The starting design is an antibody Fv that sits across a helix and the adjoining sheet of its target, a regulator of ribonuclease activity B domain-containing protein from Gammaproteobacteria.

Target: MTLPNDENGSVLAEMQAAGIDLSQPIIVEFFQLFEQQENANALAQHLTDSEMDVKVNVHPDQTPNVWDVDCQIEMIPSYDNIIAMEETFEQLARKFDGYNDGWGVHYA

Starting design: VH: EVQLQQSGPELVKPGASVKISCKASGYSFRAFYMNWVKQSHGKNLEWIGLIDGKDGEVRYNQKFKGKATLTVDKSSRTAYMELLSLTSEDSAVYYCARSLALPYAFNVWGAGTTVTVSS VL: DIQMTQTTSSLSASLGDRVTISCRASQDISNRLHWYQQKPDGTVNLLIFYASSLHSGVPSRFSGSGSGTDYSLTISNLEQEDIATYFCQQSLSLPLTFGGGTKLEIK

This is the structural model for those sequences.
């Protein structure tokens, strides 16, 4: 599959060249930021109550009154899947007065 | 529009410290390493170290341990490098550069910050 | 530490030429080799990663080759905008290390 020339496509191309098989499931993290703890916890509760198989961590940021949310999903990291999941989390974050802060995959 | 915006040039005296910044925009700051690179005399490039945008974990080139200190502020998407006990050997251009953990290619670079240590 | 050597420090060529810039590692680096272009104004761009993979947005006249300890960057059909210094960098092991650079000038 040819990857697009945007930022997500470029990142996926680098992962693929480094030997990551983009056709197989991996753990992908999606990040959000909130300015109130109760709103971050509301997103986490919503995801826990949903049919999505996601692991959610809520923790304070270094900046006072900022809360980080990390959502881990096992998924095939195709370009289309990444875009679809970003859109899903954007809608969810906005619903609880937060916003997306990107996605990533960390390997040792 | 991925960008790394570095702080402006610094003219400092020997023995002082300097802290330079690298503000990231247009990408998932928590997904990448931020690297720092020294360029001496417009030629030689030396890797100073990296910091993980997610948890602030640092890896230093042993040559720069004790000279450089790397930190991040995730909410402002800004990486910092502090250089201590400056000497004329520290006069250089310093770049920040983004990479994935694999393949450790520097796929976005800042414009560089010139540090001049004068007597 | 892995030492990276670019024996040619400067190189002159004419517009339209094919030029090849060499990089040698002190040990086998298994294609963990990346190429950068530094323009005269100091701007640095990734050209090639993992020995031969073209970075997004880089013109196809740039190509990378090699394996083991010996690597090359080739620029076909040289253009005025290719005036720059070219660096190789290994990523097999920390500390990450760079070649000394090859400055390309147009006659």
């Amino acid at each position: 599959m040819t990857l697009p020339n945007d930022e997500n496509g470029s990142v996926l191309a680098e992962m693929q060249a480094a030997g990551i098989d983009l056709s197989q499931p991996i753990i992908v993290e999606f990040f959000q930021l909130f300015e109130q703890q109760e709103n971050a916890n509301a997103l986490a509760q919503h995801l826990t109550d949903s049919e999505m198989d996601v692991k959610v961590n809520v923790h304070p940021d270094q900046t006072p009154n900022v809360w980080d949310v990390d959502c881990q999903i096992e998924m095939i990291p195709s370009y289309d899947n990444i875009i679809a999941m970003e859109e899903t989390f954007e809608q969810l974050a906005r619903k609880f007065d937060g916003y997306n802060d990107g996605w990533g995959v960390h390997y040792a | 529009e991925v960008q790394l915006q570095q702080s402006g040039p610094e003219l400092v005296k020997p023995g002082a410290s300097v802290k330079i910044s690298c503000k990231a925009s247009g990408y998932s700051f928590r997904a990448f390493y931020m690297n720092w690179v020294k360029q001496s005399h417009g030629k030689n490039l030396e890797w100073i170290g990296l910091i993980d945008g997610k948890d602030g974990e640092v890896r230093y080139n042993q040559k720069f341990k004790g000279k450089a200190t790397l930190t991040v502020d995730k909410s402002s998407r800004t990486a910092y490098m502090e250089l201590l006990s400056l000497t004329s050997e520290d006069s250089a251009v310093y770049y920040c550069a983004r990479s994935l953990a694999l393949p450790y290619a520097f796929n976005v670079w800042g414009a560089g910050t010139t540090v001049t240590v004068s007597s | 530490d892995i030492q990276m050597t670019q024996t040619t420090s400067s190189l002159s060529a004419s517009l339209g030429d094919r030029v090849t810039i060499s990089c040698r590692a002190s040990q086998d680096i298994s294609n963990r080799l990346h190429w950068y272009q530094q323009k005269p104004d100091g701007t640095v761009n990734l050209l090639i990663f993992y020995a031969s993979s073209l970075h997004s947005g880089v013109p196809s006249r740039f190509s990378g080759s090699g394996s083991g300890t010996d690597y090359s960057l080739t620029i076909s059909n040289l253009e005025q905008e290719d005036i720059a210094t070219y660096f190789c960098q290994q990523s097999l092991s920390l500390p990450l290390t760079f070649g000394g650079g090859t400055k390309l000038e147009i006659k």

Heavy-chain CDR-H3 and light-chain CDR-L2 lie along the target helix from Glu7 to Ala18. CDR-H1, CDR-H2 and nearby heavy-chain framework face the sheet, where basic side chains meet target Glu29, Asp68, Asp70 and Asp101. Numbering is sequential along each chain.

All structures and binding effects here are a model's predictions, presumably reasonable but not measured. Each step is compared with the incumbent, the best design up to that point.

## Step 1: heavy-chain 98

Heavy-chain Arg98 to Ala replaces a CDR-H3 residue that forms a salt bridge with target Glu7. The substitution is predicted to weaken binding greatly, and no reliable pose emerges. Alanine has neither the reach nor the charge to pair with Glu7, so this bridge probably anchors the start of the helix.

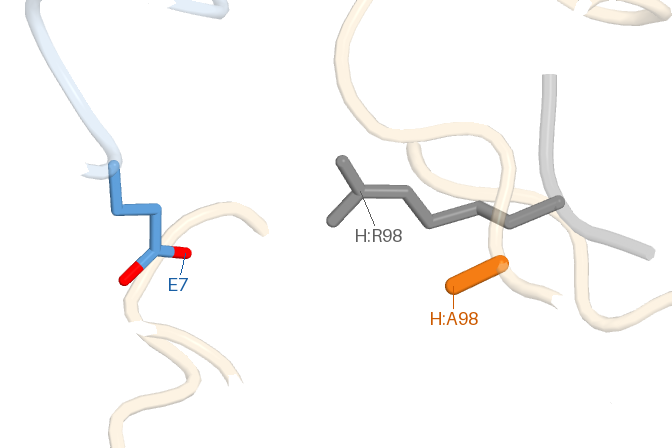
Heavy-chain Arg98 to Ala beside target Glu7, with the old side chain gray, the new one orange and the target blue. Here and below, any dashes link polar atoms that lie close in one sampled model; only those that persist from model to model count as bonds in the text.

## Step 2: CDR-H1, CDR-H3 and CDR-L2

Heavy-chain Gly26 to Gln, Tyr27 to Lys and Leu102 to Ile accompany light-chain Ser56 to Gly. Gly26 has no stable target contact, Tyr27 grazes target Glu7, Leu102 grazes Ala18, and Ser56 hydrogen-bonds to the Asn5 backbone. The calculation strongly disfavors the set and cannot place it with confidence. Losing the serine hydroxyl or reshaping CDR-H1 could each contribute.

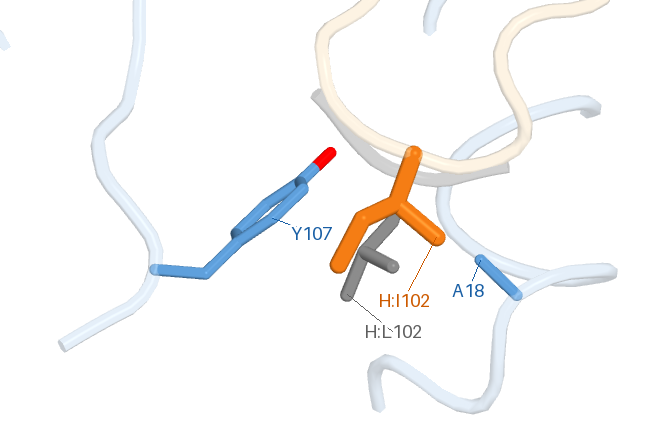
Heavy-chain Leu102 to Ile, with target Ala18 and Tyr107.

## Step 3: heavy-chain 30, 52 and 102

The heavy-chain substitutions are Arg30 to Val, Asp52 to Gln and Leu102 to Tyr. Arg30 rests against target Phe31 and Asp68, forms salt bridges with Asp70 and Asp101, and hydrogen-bonds to Gln32 and His106. Asp52 and Leu102 only brush His106 and Ala18, respectively. The modelled interaction gets much weaker, with no dependable pose. Removing a positive charge from the acidic sheet is a plausible cause, though it is not isolated here.

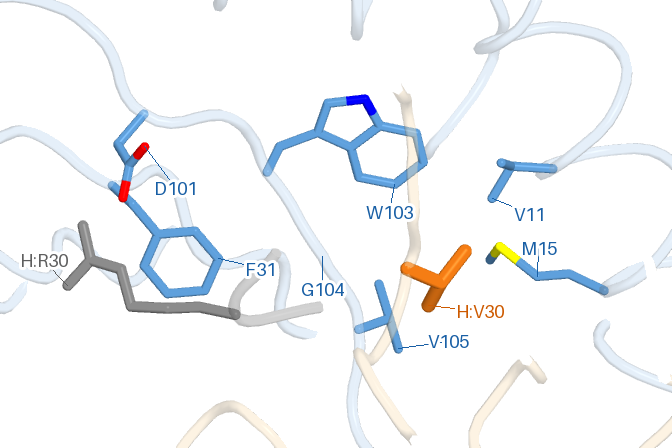
Heavy-chain Arg30 to Val, overlaid on the incumbent's pose near target Phe31, Asp101 and Trp103.

## Step 4: heavy-chain 30, 31 and 103

Heavy-chain Arg30 to Lys comes with Ala31 to Gly and Pro103 to Leu. Arg30 holds the sheet contacts just described, Ala31 lightly touches target Phe31, Trp103, Gly104 and His106, and Pro103 lies against Glu14 and Ala18. The predicted effect is positive, and this design becomes the incumbent.

Lys30 keeps the Phe31, Asp101 and His106 contacts, loses Gln32, and pairs with Asp68 instead of Asp70. Gly31 keeps the same light contacts, while Leu103 also reaches target Met15. Heavy-chain Ala101 and Leu102 settle against target His106, and heavy-chain Asn107 stops packing against Glu14. Retained charge and wider nonpolar contact may explain the gain, but no single substitution can be credited.

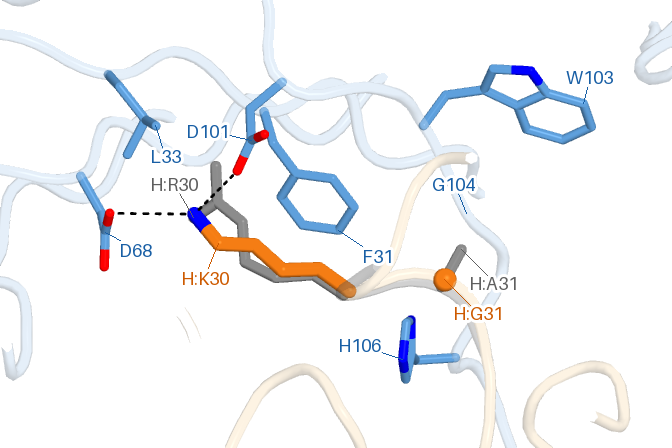
Heavy-chain Arg30 to Lys and Ala31 to Gly, with target Phe31, Asp68, Asp101 and His106.

## Step 5: light-chain 50

Light-chain Tyr50 to His changes the CDR-L2 ring covering target Ala17 and Ala18. Predicted binding weakens sharply, and the pose becomes uncertain. The smaller, more polar histidine is probably a poor cover for these methyl groups.

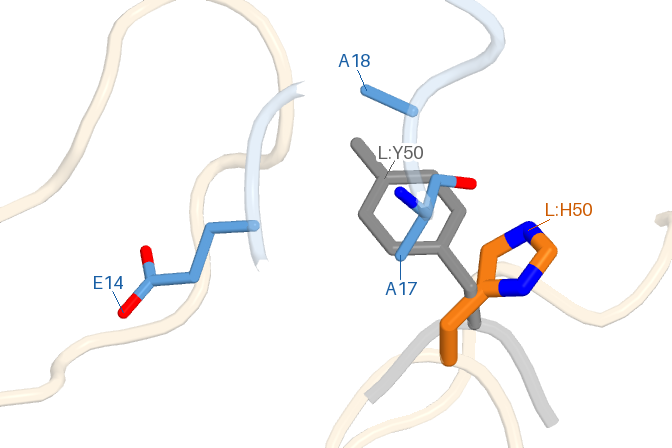
Light-chain Tyr50 to His, with target Glu14, Ala17 and Ala18.

## Step 6: light-chain 32

Light-chain Arg32 to Ile alters a CDR-L1 residue that just grazes target Ala18. The predicted effect is strongly negative, leaving no trustworthy pose. So slight a contact does not explain this. The arginine may support neighboring loops or complement the target's negative charge.

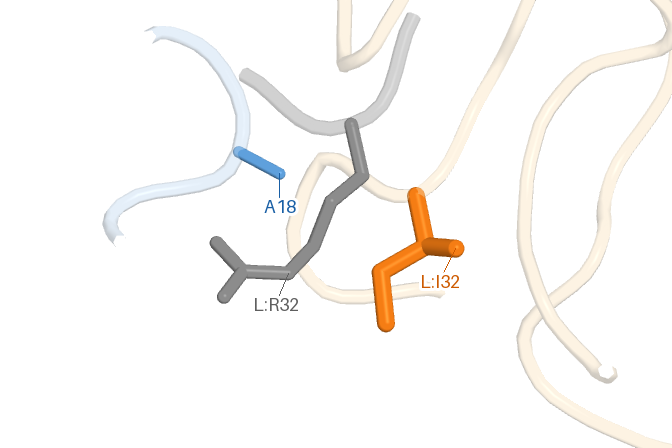
Light-chain Arg32 to Ile beside target Ala18.

## Step 7: heavy-chain 30

Heavy-chain Lys30 to His replaces the residue that lies on target Phe31, pairs with Asp68 and Asp101, and hydrogen-bonds through its backbone to His106. The calculation heavily disfavors it and finds no convincing pose. Histidine is shorter and mostly neutral, which suggests that this site needs a long, positive side chain.

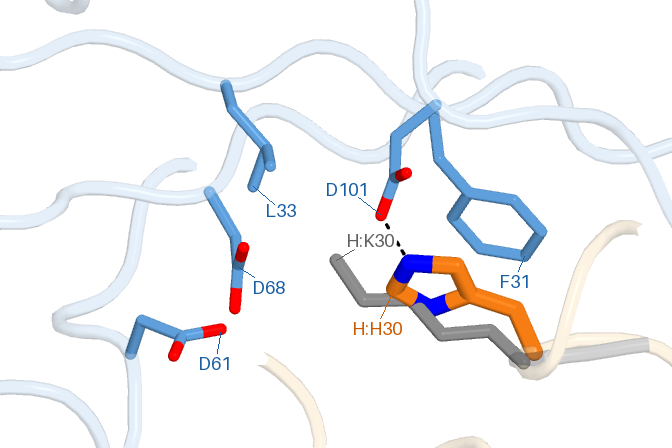
Heavy-chain Lys30 to His, with target Phe31, Asp68 and Asp101.

## Step 8: heavy-chain 28, 102 and 105

This step combines heavy-chain Ser28 to Leu, Leu102 to Asp and Ala105 to Gly. Ser28 sits against target Gly102 and hydrogen-bonds to the Trp103 backbone. Leu102 contacts His106 and Tyr107, and Ala105 skims Glu14. The modelled interaction is far weaker, and its pose is unresolved. Leucine may crowd the strand, and aspartate puts charge at a packing site, but their effects cannot be separated.

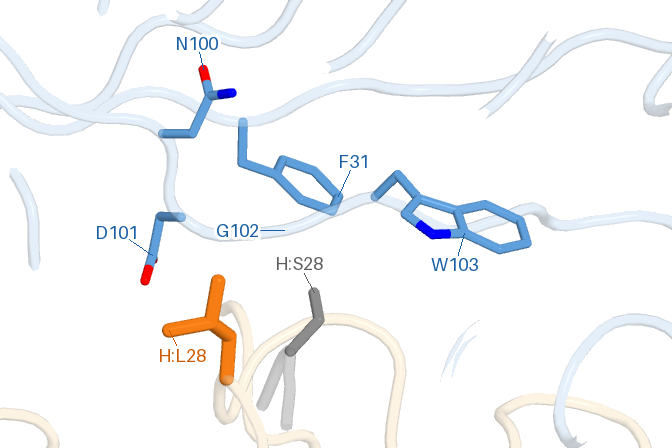
Heavy-chain Ser28 to Leu, with target Asp101, Gly102 and Trp103.

## Step 9: CDR-H3 and CDR-L2

Heavy-chain Arg98 to Gln, Ala101 to Arg and Leu103 to Ala join light-chain Tyr50 to Ala. The old residues contact, in order, target Glu7; His106; Glu14, Met15 and Ala18; and Ala17 and Ala18. Together the substitutions are predicted to weaken binding severely, and no firm pose results. Steps 1 and 5 make the losses of Arg98 and Tyr50 likely contributors.

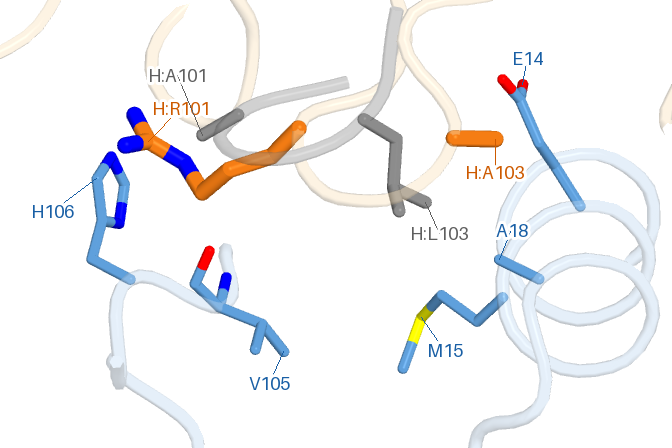
Heavy-chain Leu103 to Ala and Ala101 to Arg, overlaid on the incumbent's pose near target Glu14, Met15, Ala18 and His106.

## Step 10: heavy-chain 54

Heavy-chain Lys54 to Arg changes a CDR-H2 residue that pairs with target Glu29 and lies against Phe31 and His106. The predicted effect is negative, so the incumbent stays.

Arg54 keeps the Glu29 bridge and adds a bridge to Asp70 and a hydrogen bond to His106. However, heavy-chain Lys30, Ala101 and Leu102 all lose their hold on target His106. The bulkier guanidinium group seems to gain its contacts at their expense.

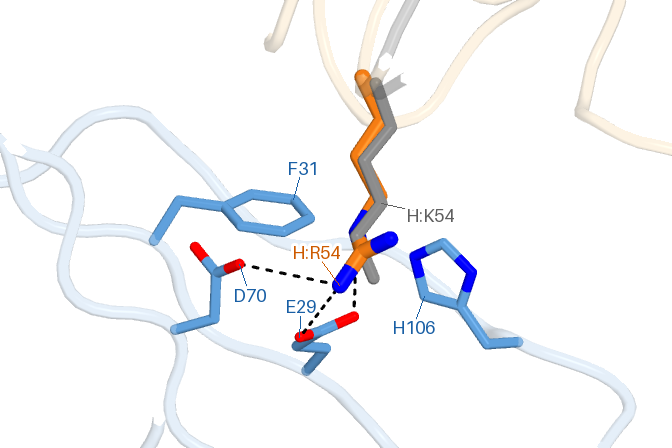
Heavy-chain Lys54 to Arg, with target Glu29, Phe31, Asp70 and His106.

## Step 11: light-chain 49

Light-chain Phe49 to Tyr adds a hydroxyl to a framework ring resting on target Ala13, Glu14 and Ala17. It is predicted to strengthen binding and is carried forward. Tyr49 stays on Glu14 and Ala17 but no longer packs against Ala13, so the contacts do not account for the gain.

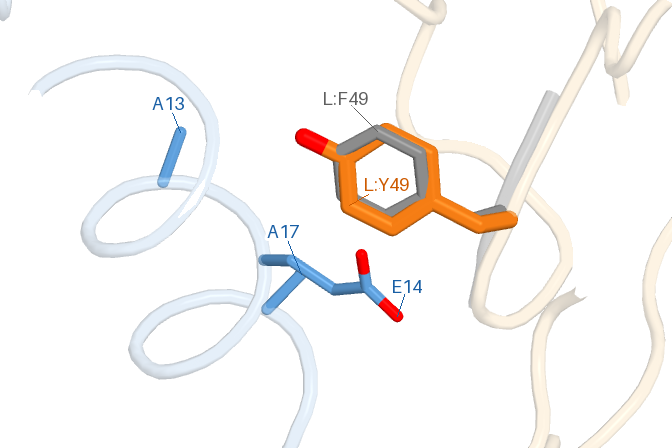
Light-chain Phe49 to Tyr, with target Ala13, Glu14 and Ala17.

## Step 12: CDR-H1, CDR-H3 and light-chain 49 and 50

Heavy-chain Gly31 to Met and Leu100 to Tyr come with light-chain Tyr49 to Ser and Tyr50 to Gly. Gly31 lightly touches the target around Phe31 and Trp103, Leu100 contacts Val11 and Glu14, and the tyrosines cover Glu14, Ala17 and Ala18. The calculation disfavors this set by a wide margin and yields no secure pose. Stripping the rings probably uncovers the helix, while the larger heavy-chain residues may crowd the interface.

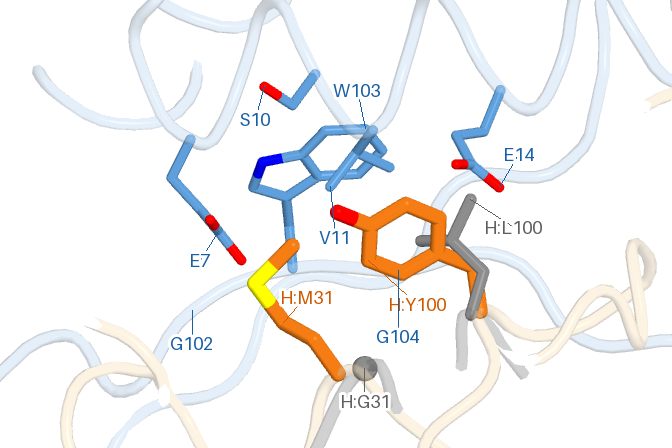
Heavy-chain Leu100 to Tyr and Gly31 to Met, with target Val11, Glu14, Trp103 and Gly104.

## Step 13: heavy-chain 54

Heavy-chain Lys54 to Tyr replaces the partner of target Glu29, which also contacts Phe31 and His106. Modelled binding gets much weaker, and the placement is unreliable. Tyrosine loses the charge and adds bulk. Taken with step 10, this suggests a site suited to a slim cation.

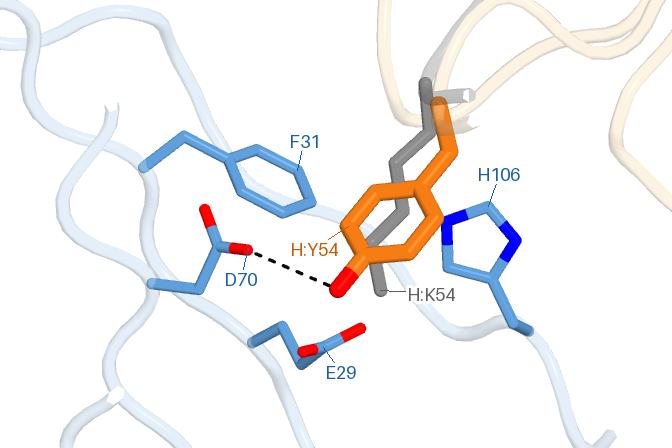
Heavy-chain Lys54 to Tyr, with target Glu29, Phe31, Asp70 and His106.

## Step 14: light-chain 53

Light-chain Ser53 to Arg lengthens a CDR-L2 residue that brushes target Ala17. The predicted effect is large and negative. Arg53 packs against Ala17 and heavy-chain Asn107 regains packing with Glu14, but heavy-chain Leu102 leaves His106. The arginine finds no acidic partner and may shift the Fv, though these changes hardly explain the size of the drop.

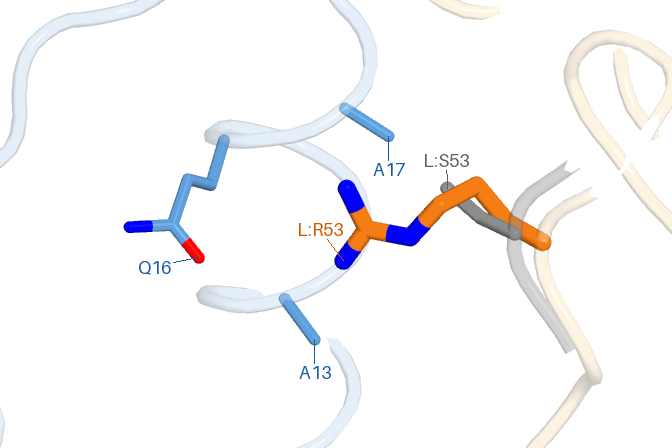
Light-chain Ser53 to Arg, with target Ala13, Gln16 and Ala17.

## Step 15: CDR-H3 and light-chain 49 and 92

Heavy-chain Ala105 to Asn and Asn107 to Ser accompany light-chain Tyr49 to Phe and Leu92 to Tyr. Ala105 grazes target Glu14, Asn107 hydrogen-bonds to it, Tyr49 lies on Glu14 and Ala17, and Leu92 has no stable target contact. The modelled interaction gets stronger, making this the incumbent.

Asn105 takes over the hydrogen bond to Glu14, which Ser107 only brushes. Phe49 keeps the tyrosine's contacts, and Tyr92 makes no steady ones. The relocated hydrogen bond may be better placed, but no substitution is isolated.

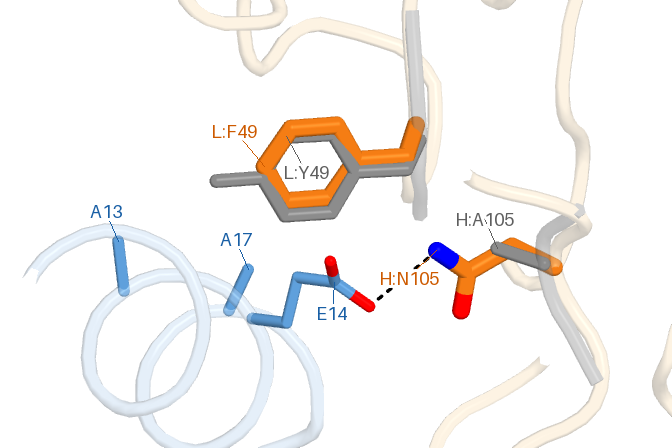
Light-chain Tyr49 to Phe and heavy-chain Ala105 to Asn, with target Ala13, Glu14 and Ala17.

## The final design

Step 15 gives the best design overall: VH: EVQLQQSGPELVKPGASVKISCKASGYSFKGFYMNWVKQSHGKNLEWIGLIDGKDGEVRYNQKFKGKATLTVDKSSRTAYMELLSLTSEDSAVYYCARSLALLYNFSVWGAGTTVTVSS VL: DIQMTQTTSSLSASLGDRVTISCRASQDISNRLHWYQQKPDGTVNLLIFYASSLHSGVPSRFSGSGSGTDYSLTISNLEQEDIATYFCQQSYSLPLTFGGGTKLEIK

It differs from the start by heavy-chain Lys30, Gly31, Leu103, Asn105 and Ser107 and light-chain Tyr92. Its interface is modelled with confidence, and its predicted binding is far stronger than the starting design's.

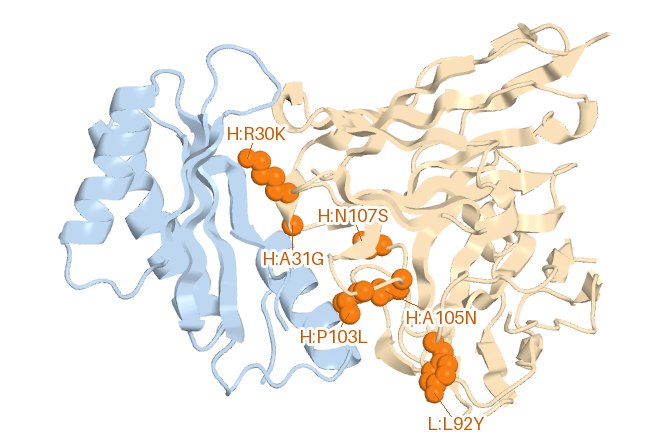
The final complex, with the target pale blue, the binder pale orange and side chains that differ from the start as orange spheres.

## What the target wants

The predictions favor well-placed positive charges: heavy-chain Arg98 at target Glu7, Lys30 at Asp68 and Asp101, and Lys54 at Glu29. Heavy-chain framework Lys74 and Arg77 also meet the sheet's aspartates, although neither is varied.

Along the helix, they favor leucines at heavy-chain 100 and 103, a hydrogen-bond donor for target Glu14, Phe or Tyr at light-chain 49, and Tyr at light-chain 50. Near the target's last strand, the favored designs keep a small, polar heavy-chain Ser28, and the best packs heavy-chain Ala101 and Leu102 against target His106.

The calculations argue against neutralizing the anchoring charges, enlarging heavy-chain 54 or shrinking light-chain Tyr50. They also disfavor Ile at light-chain 32 and Arg at light-chain 53, so even lightly touching positions call for care, and extra contacts alone do not ensure stronger predicted binding.